Target, a LuxR C-terminal-related transcriptional regulator from Armatimonas sp.: MSEVTKFELMPCLKALLDCCIEKGTTDTHVLAESLSLSEETVDTYWKRIKATLGIQKRHEAVRLVREGRILSKYSAKPGGGVKAKAFRATKVSHFLGLAA

Starting antibody Fv, with heavy and light chains each numbered sequentially: VH: EVQLQQSGAELVKPGASVKLSCTASGFTYNDNETHWVKQRPEQGLEWIGRILTNLGEIKYDPKFQGKATITADTSSNAAYLQLSSLTSEDTAVYFCARPGRSYYYWGQGTLVTVSS VL: DIVLTQSPASLAVSLGQRATISCRASESPDDEDPIYLHWYQQKPGQPPKLLIYRVSNLESGIPTRFSGSGSRTDFTLTINPVEADDVATYYCQQSLDGVMAFGGGTKLEIK

The two are predicted to dock like this:
Amino acid sequence: MSEVTKFELMPCLKALLDCCIEKGTTDTHVLAESLSLSEETVDTYWKRIKATLGIQKRHEAVRLVREGRILSKYSAKPGGGVKAKAFRATKVSHFLGLAA
Amino acid sequence: EVQLQQSGAELVKPGASVKLSCTASGFTYNDNETHWVKQRPEQGLEWIGRILTNLGEIKYDPKFQGKATITADTSSNAAYLQLSSLTSEDTAVYFCARPGRSYYYWGQGTLVTVSS
Amino acid sequence: DIVLTQSPASLAVSLGQRATISCRASESPDDEDPIYLHWYQQKPGQPPKLLIYRVSNLESGIPTRFSGSGSRTDFTLTINPVEADDVATYYCQQSLDGVMAFGGGTKLEIK
Repeated sequence: MSEVTKFELMPCLKALLDCCIEKGTTDTHVLAESLSLSEETVDTYWKRIKATLGIQKRHEAVRLVREGRILSKYSAKPGGGVKAKAFRATKVSHFLGLAA
Repeated sequence: EVQLQQSGAELVKPGASVKLSCTASGFTYNDNETHWVKQRPEQGLEWIGRILTNLGEIKYDPKFQGKATITADTSSNAAYLQLSSLTSEDTAVYFCARPGRSYYYWGQGTLVTVSS
Repeated sequence: DIVLTQSPASLAVSLGQRATISCRASESPDDEDPIYLHWYQQKPGQPPKLLIYRVSNLESGIPTRFSGSGSRTDFTLTINPVEADDVATYYCQQSLDGVMAFGGGTKLEIK
């Protein structure tokens, strides 16, 4: 049985990639306008996407989305910004209220 | 009418701590990102760090690691800078800044004076 | 982290002449990413005031005698002609991967 590597991204990063699909572009200006983000934040998001996926170019991330290989990572309750590995995962508190 | 309103000037003693606030209003952007910048009298601008709440990330310039603590409260649209173990080197104006479409909006600055 | 080297540290220019300020970055963003290099003017007791954003875009309300240019890692702010109101300190600032870097500043005076 073939195994397909899947990646988890924070919701804001997944939303950026979904916007790329919807708009047909990876252009920073278009994405910033569509998502009501600063262009600098969009480029920060791209850096995180590239680092998390181990890729060099924006279009590679879009390909992975079209292949169904990108999952949205759900935030735990406030303070759960670090991925807890399976059973007995370490809890991390963040001030982040995004998911609330 | 985008505004960043910073808390008032502080006069504090060496060894104490202080917590500065920066409250945003009129922003329509979803970034929830705040930077803090230090400027000593007649000196240049020094980046302290930033909080990027959408990613749960806080980053500091190494010079401020252990000195500065940045937090935020998204429900009140506020960010905070706490400075600990104050010395005369911490006497400065502290600015907050948040991204707009193409550049940053800046608060008016908060003067912190550390004296015995 | 990105480092900006700004020169000169101070500059004295006659009224009506041209002032040129240089900013050099230690690295450049990926080819597909914009360059968020900005120029600010600061007068005593005030926060920095944006003049130029993203290398060469003039902010609304800023006189056309201010201009920015450059690419990759070498950037220039030009003030031509210099007027008395331009006495201030000027900073370049670049954002990369959520880090703000500032140049050391250039004090402009009228001689």

All structures and binding effects here are computed, not measured, and may be mistaken.

## Candidate 1

What does threonine in place of light Pro29 do?

Result: It comes out far ahead of the starting design in the prediction and becomes the baseline. Neither residue makes steady contact with the target, and light Glu32 loses a hydrogen bond to the backbone of target Arg58, so contacts do not explain the gain. Removing proline may let the loop settle differently.

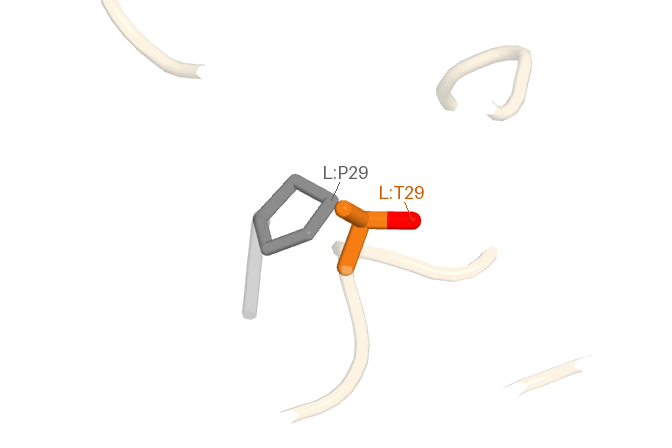
Threonine (orange) in place of light Pro29 (gray), with no target residue (blue in other close-ups) near enough to draw. Throughout, dashed lines are the polar contacts of just the one model drawn; the text counts only contacts that most of the models share.

## Candidate 2

How do isoleucine in place of heavy Tyr29 and aspartate in place of heavy Asn32 fare?

Result: The pair comes out behind the baseline in the prediction. Tyr29 rests against target Leu37, whereas isoleucine only grazes Ser36 and Ser38. Lost packing may matter, though position 32, without steady contact either way, could contribute.

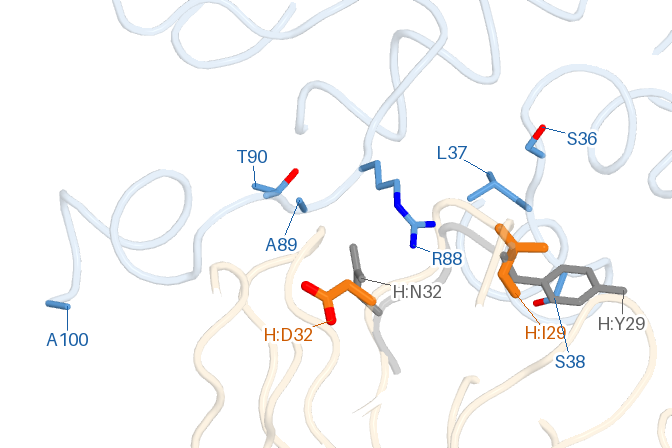
Isoleucine at heavy 29 and aspartate at heavy 32, with target Ser36, Leu37 and Ser38.

## Candidate 3

What about histidine in place of heavy Arg101?

Result: The prediction puts it about level, and the baseline stays. A backbone hydrogen bond with target Glu39 disappears, suggesting that this bond is dispensable.

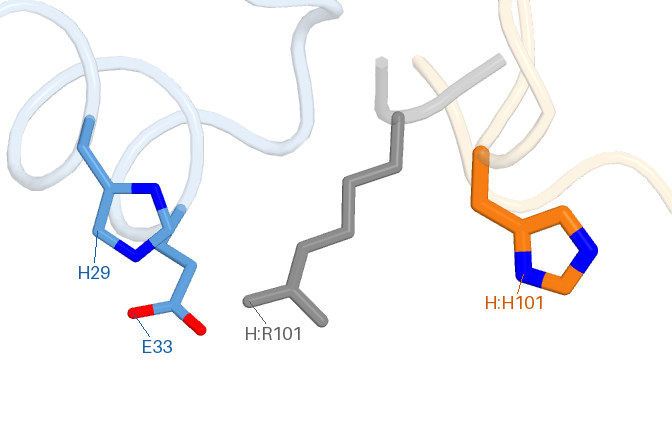
Histidine at heavy 101, with target His29 and Glu33.

## Candidate 4

What happens with aspartate in place of heavy Asn30, lysine in place of heavy Arg101, phenylalanine in place of heavy Tyr104 and aspartate in place of light Tyr36?

Result: This candidate falls far behind in the prediction. Light Tyr36 packs against target Glu39, Glu40 and Asp43 and forms hydrogen bonds there; aspartate instead brings a probably repulsive charge. Phenylalanine lacks the hydroxyl that bonds to Glu40, while heavy positions 30 and 101 keep their backbone-to-backbone bonds.

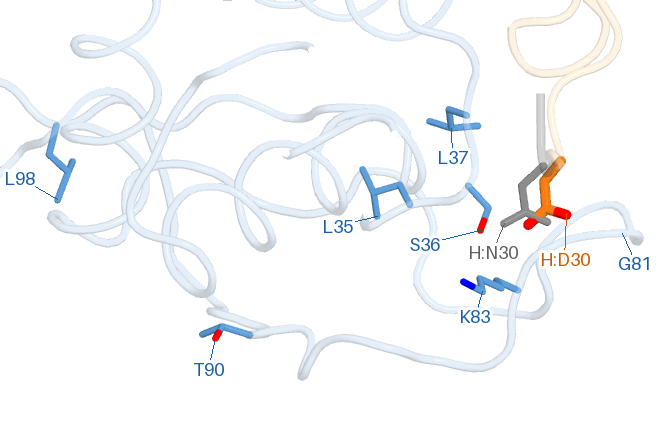
Aspartate at heavy 30, with target Leu35, Ser36 and Leu37.

## Candidate 5

How does histidine in place of light Pro34 compare?

Result: It comes out roughly even in the prediction and is not kept. Proline only brushes the target; histidine lies against target Thr28 and, unlike proline, can donate a backbone hydrogen bond to Asp43. These extra contacts bring no clear gain.

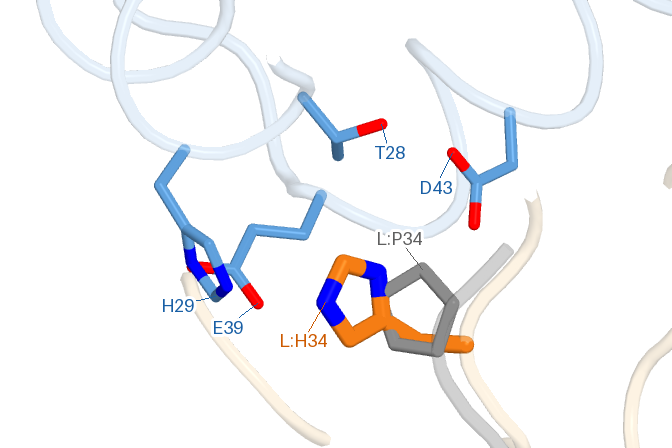
Histidine at light 34, with target Thr28, Glu39 and Asp43.

## Candidate 6

What follows from asparagine in place of both heavy Thr28 and light Asp33, histidine in place of light Pro34 and glutamate in place of light Asp97?

Result: In the prediction, the set comes out behind. Light position 33 trades salt bridges with target Lys47 and Arg58 for a hydrogen bond to Arg58, and light 97 switches its bridge from Arg48 to Lys47. Reduced charge pairing is a plausible cause.

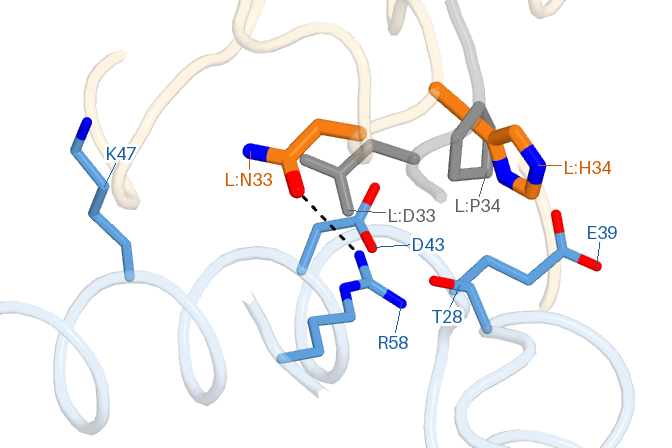
Asparagine at light 33 and histidine at light 34, with target Asp43, Lys47 and Arg58.

## Candidate 7

Where do leucine in place of heavy Asn54, glutamine in place of heavy Pro99, arginine in place of light Ser95 and glutamate in place of light Leu96 lead?

Result: They land far behind in the prediction. Leucine meets target Phe95 but gives up Asn54's packing with Cys12 and hydrogen bond to Tyr45. Heavy Glu33 also loses its bond to target Thr41. Glutamine and arginine both gain bonds to target Glu40, apparently without compensating.

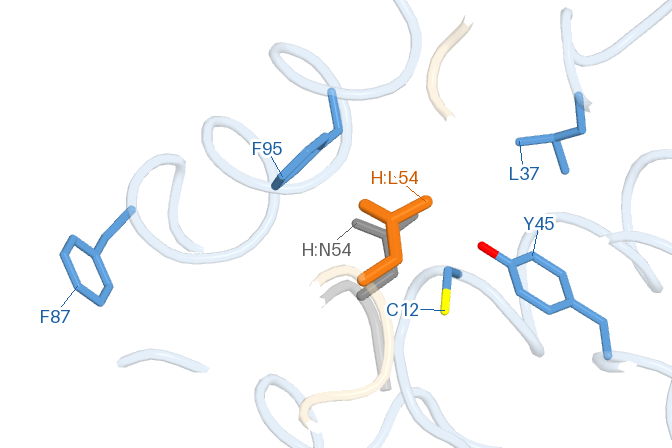
Leucine at heavy 54, with target Cys12, Tyr45 and Phe95.

## Candidate 8

What do alanine in place of heavy Asp31 and aspartate in place of light Glu32 do?

Result: The pair comes out far behind in the prediction, with no reliable placement on the target. In the baseline, Asp31 hydrogen-bonds to target Ser38 and Thr41, and Glu32 pairs with target Lys50 and Arg58. Alanine's side chain cannot form such bonds, and the shorter aspartate may reach less well.

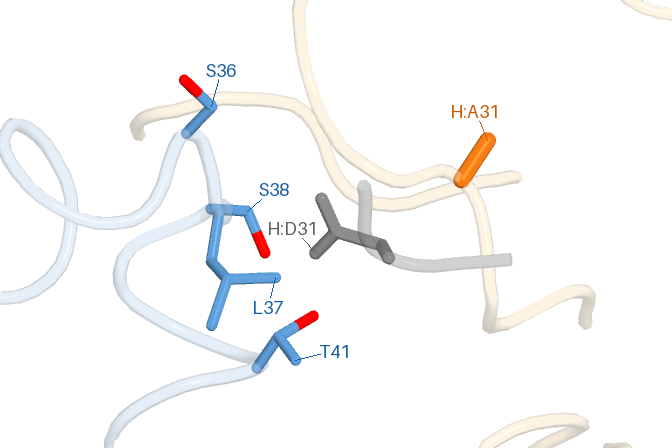
Alanine at heavy 31, with target Leu37, Ser38 and Thr41.

## Candidate 9

How about lysine in place of heavy Asp31, arginine in place of heavy Asn54, leucine in place of heavy Tyr104 and glutamate in place of light Asp30?

Result: The prediction leaves this candidate far behind, its binding geometry uncertain. The heavy changes replace the hydrogen-bond partners of target Ser38, Thr41, Tyr45 and Glu40. Long, positive side chains may fit poorly where short polar ones sit.

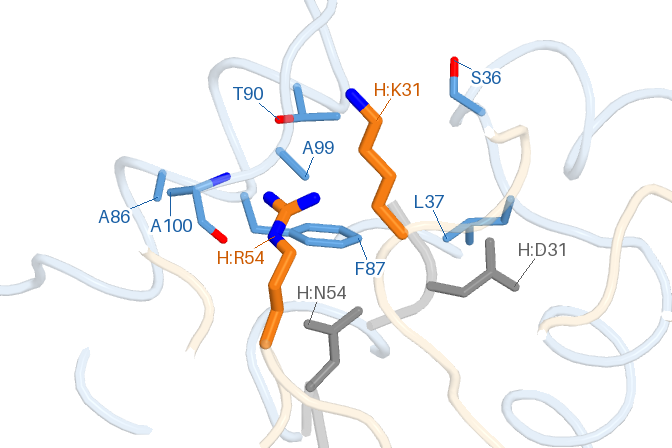
Arginine at heavy 54 and lysine at heavy 31, overlaid on the baseline pose, with target Ser36, Leu37 and Phe87.

## Candidate 10

What comes of glycine in place of heavy Asp31, methionine in place of heavy Leu55, asparagine in place of light Tyr36 and alanine in place of light Ser95?

Result: Together they come out far behind in the prediction. Glycine loses Asp31's hydrogen bonds, and asparagine reaches target Glu40 and Asp43 but not Glu39. Methionine preserves much of leucine's packing, so those other losses seem likelier causes.

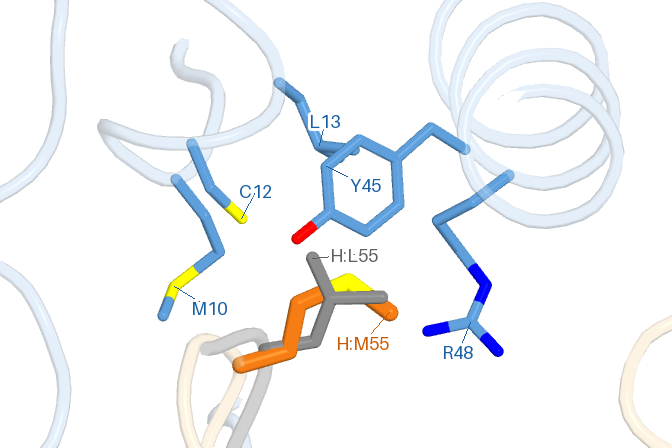
Methionine at heavy 55, with the baseline overlaid on the new pose beside target Cys12, Leu13 and Tyr45.

## Candidate 11

How do alanine in place of heavy Leu55 and valine in place of light Tyr36 compare?

Result: They finish far behind in the prediction, and no trustworthy pose emerges. Leu55 ordinarily covers target Met10, Cys12, Leu13 and Tyr45, while Tyr36 spans the target's acidic patch. Shrinking both probably removes too much contact surface.

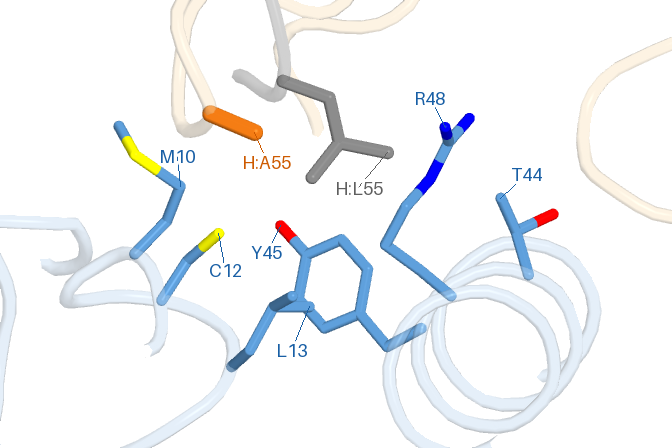
Alanine at heavy 55, with target Met10, Cys12, Leu13 and Tyr45.

## Candidate 12

What happens with threonine in place of heavy Tyr104 and tyrosine in place of light Glu32?

Result: This pair comes out far behind in the prediction. Threonine loses contact with target Glu40, and the new tyrosine touches Lys57 without replacing the salt bridges to Lys50 and Arg58. As the binder shifts, heavy Asp31 also loses hydrogen bonds, which may add to the cost.

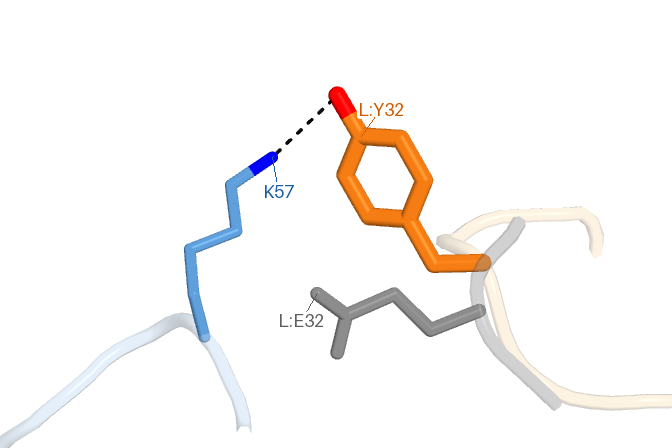
Tyrosine at light 32, with the baseline overlaid on the new pose beside target Lys57.

## Candidate 13

What about glutamate in place of heavy Gly56 and histidine in place of light Pro34?

Result: The candidate comes out ahead in the prediction, and both changes enter the baseline. Where glycine has no lasting contact, glutamate packs against target Met10 and Tyr74 and hydrogen-bonds to Tyr74. Histidine again meets target Thr28 and Asp43. Since histidine alone is about level, glutamate probably supplies the gain, alone or in cooperation with it.

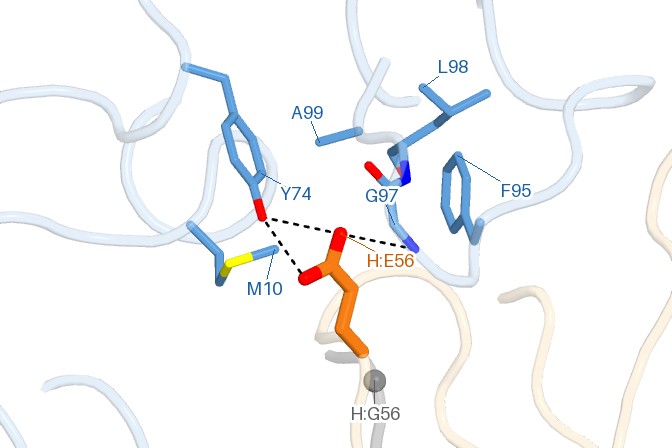
Glutamate at heavy 56, with target Met10 and Tyr74.

## Candidate 14

Where do glycine in place of heavy Asp31, alanine in place of both light Glu32 and light Leu96, and aspartate in place of light Gly98 lead?

Result: In the prediction they fall far behind the baseline. Hydrogen bonds to target Ser38 and Thr41 vanish, as do Glu32's salt bridges and Leu96's packing against target Lys47. New contacts, including a bridge from light Asp98 to target Arg48, seem insufficient to offset this.

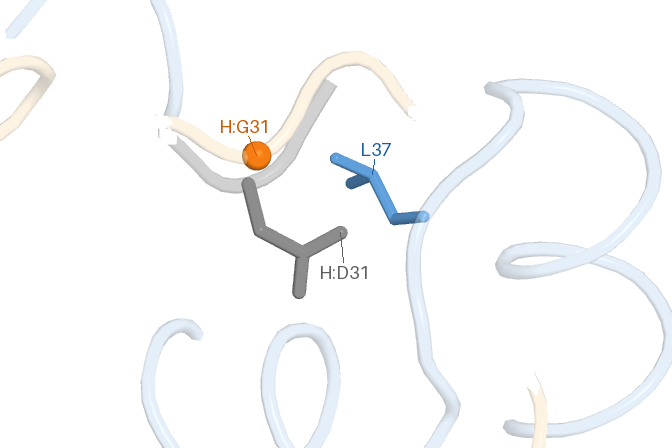
Glycine at heavy 31, with the baseline overlaid on the new pose beside target Leu37.

## Candidate 15

What does tyrosine in place of both heavy Asn32 and heavy Glu56 do?

Result: It comes out far behind in the prediction. Tyr56 touches target Met10 and Phe87 but lacks the bond to Tyr74, and Tyr32 finds no steady partner. The shifted pose also costs heavy Asp31 its bonds to target Ser38, so part of the penalty may be indirect.

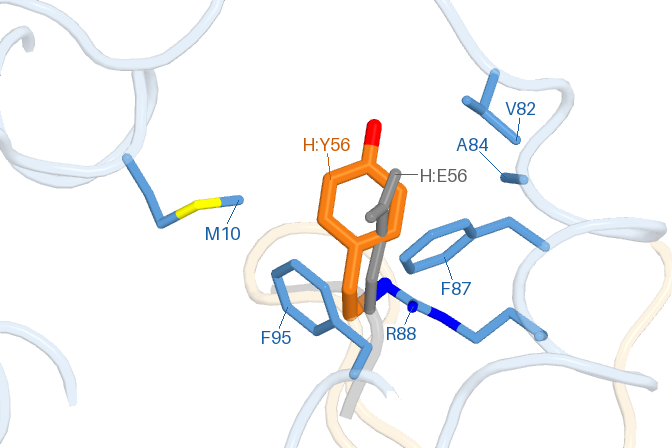
Tyrosine at heavy 56, with the baseline overlaid on the new pose beside target Met10 and Phe87.

## Candidate 16

How do methionine in place of heavy Ile51 and leucine in place of light Asp97 fare?

Result: The prediction places them far behind. Leucine still touches target Lys47 but cannot form the salt bridge to Arg48, and heavy Asp31 again loses its bonds to target Ser38. Position 51 has no steady contact either way, though methionine could alter its loop.

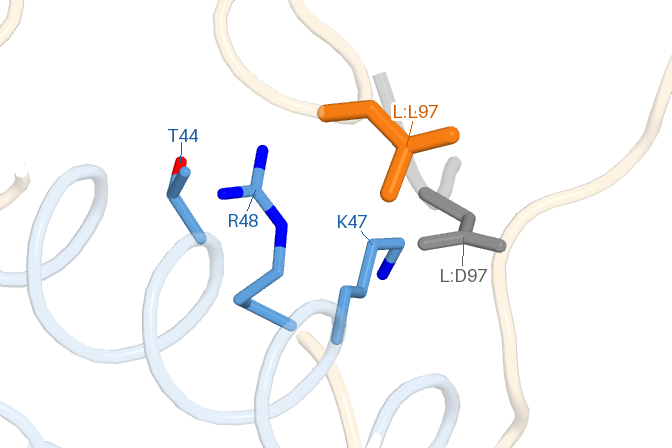
Leucine at light 97, with target Thr44, Lys47 and Arg48.

## Candidate 17

What follows from valine in place of heavy Thr53, serine in place of light Asp30, glutamine in place of light Glu59 and aspartate in place of light Leu96?

Result: The set comes out ahead in the prediction and becomes the baseline. Asp96 turns packing against target Lys47 into a salt bridge, while serine gives up the bridge to Lys50. Positions 53 and 59 make no steady contact. The new bridge plausibly helps, but no candidate isolates it.

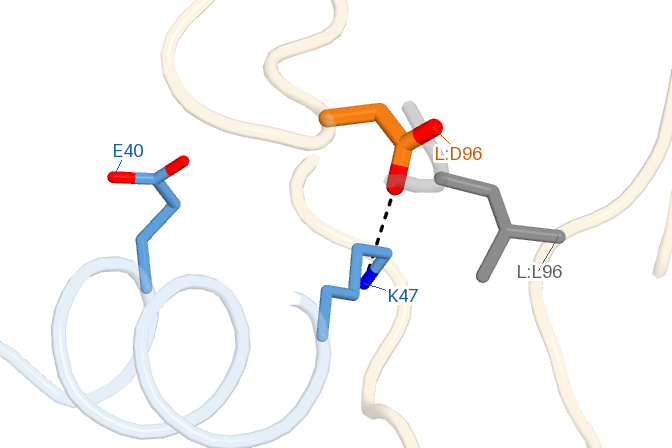
Aspartate at light 96, with target Glu40 and Lys47.

## The final design

Candidate 17 is the overall best, far ahead of the start in the prediction. It carries heavy Val53 and Glu56, and light Thr29, Ser30, His34, Gln59 and Asp96.

Its sequence: VH: EVQLQQSGAELVKPGASVKLSCTASGFTYNDNETHWVKQRPEQGLEWIGRILVNLEEIKYDPKFQGKATITADTSSNAAYLQLSSLTSEDTAVYFCARPGRSYYYWGQGTLVTVSS VL: DIVLTQSPASLAVSLGQRATISCRASESTSDEDHIYLHWYQQKPGQPPKLLIYRVSNLQSGIPTRFSGSGSRTDFTLTINPVEADDVATYYCQQSDDGVMAFGGGTKLEIK

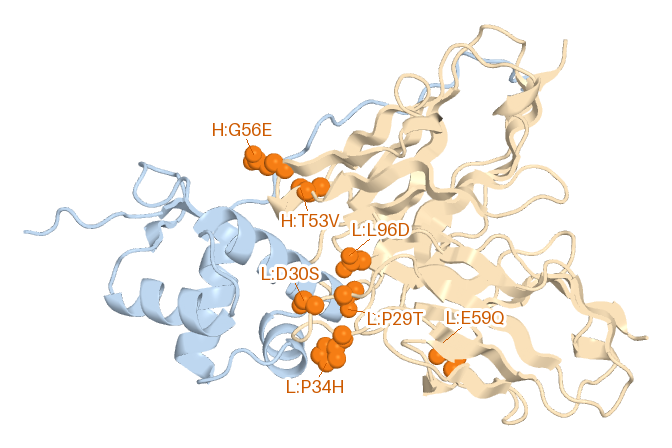
The final complex, with the target pale blue, the binder pale orange and changed side chains as orange spheres.

## What this target wants

On the heavy chain, the predictions favor aspartate at 31 to hydrogen-bond with target Ser38 and Thr41. They also favor a small polar residue at 54 for target Tyr45, a sizeable hydrophobic one at 55 for the patch around Leu13, and glutamate at 56 to reach Tyr74.

On the light chain, they favor acids at 32, 33, 96 and 97, facing target Lys47, Arg48, Lys50 and Arg58, and tyrosine at 36 across target Glu39, Glu40 and Asp43. Threonine at light 29 gives a large predicted gain without steady contact.

The predictions argue against replacing heavy Asp31 or Tyr104, shrinking heavy Leu55 or light Tyr36, putting an acid at light 36, or neutralizing light 32, 33 or 97. These warnings are inferred from combined changes, and Tyr104 is not among the final modelled contacts, so each position's individual share remains uncertain.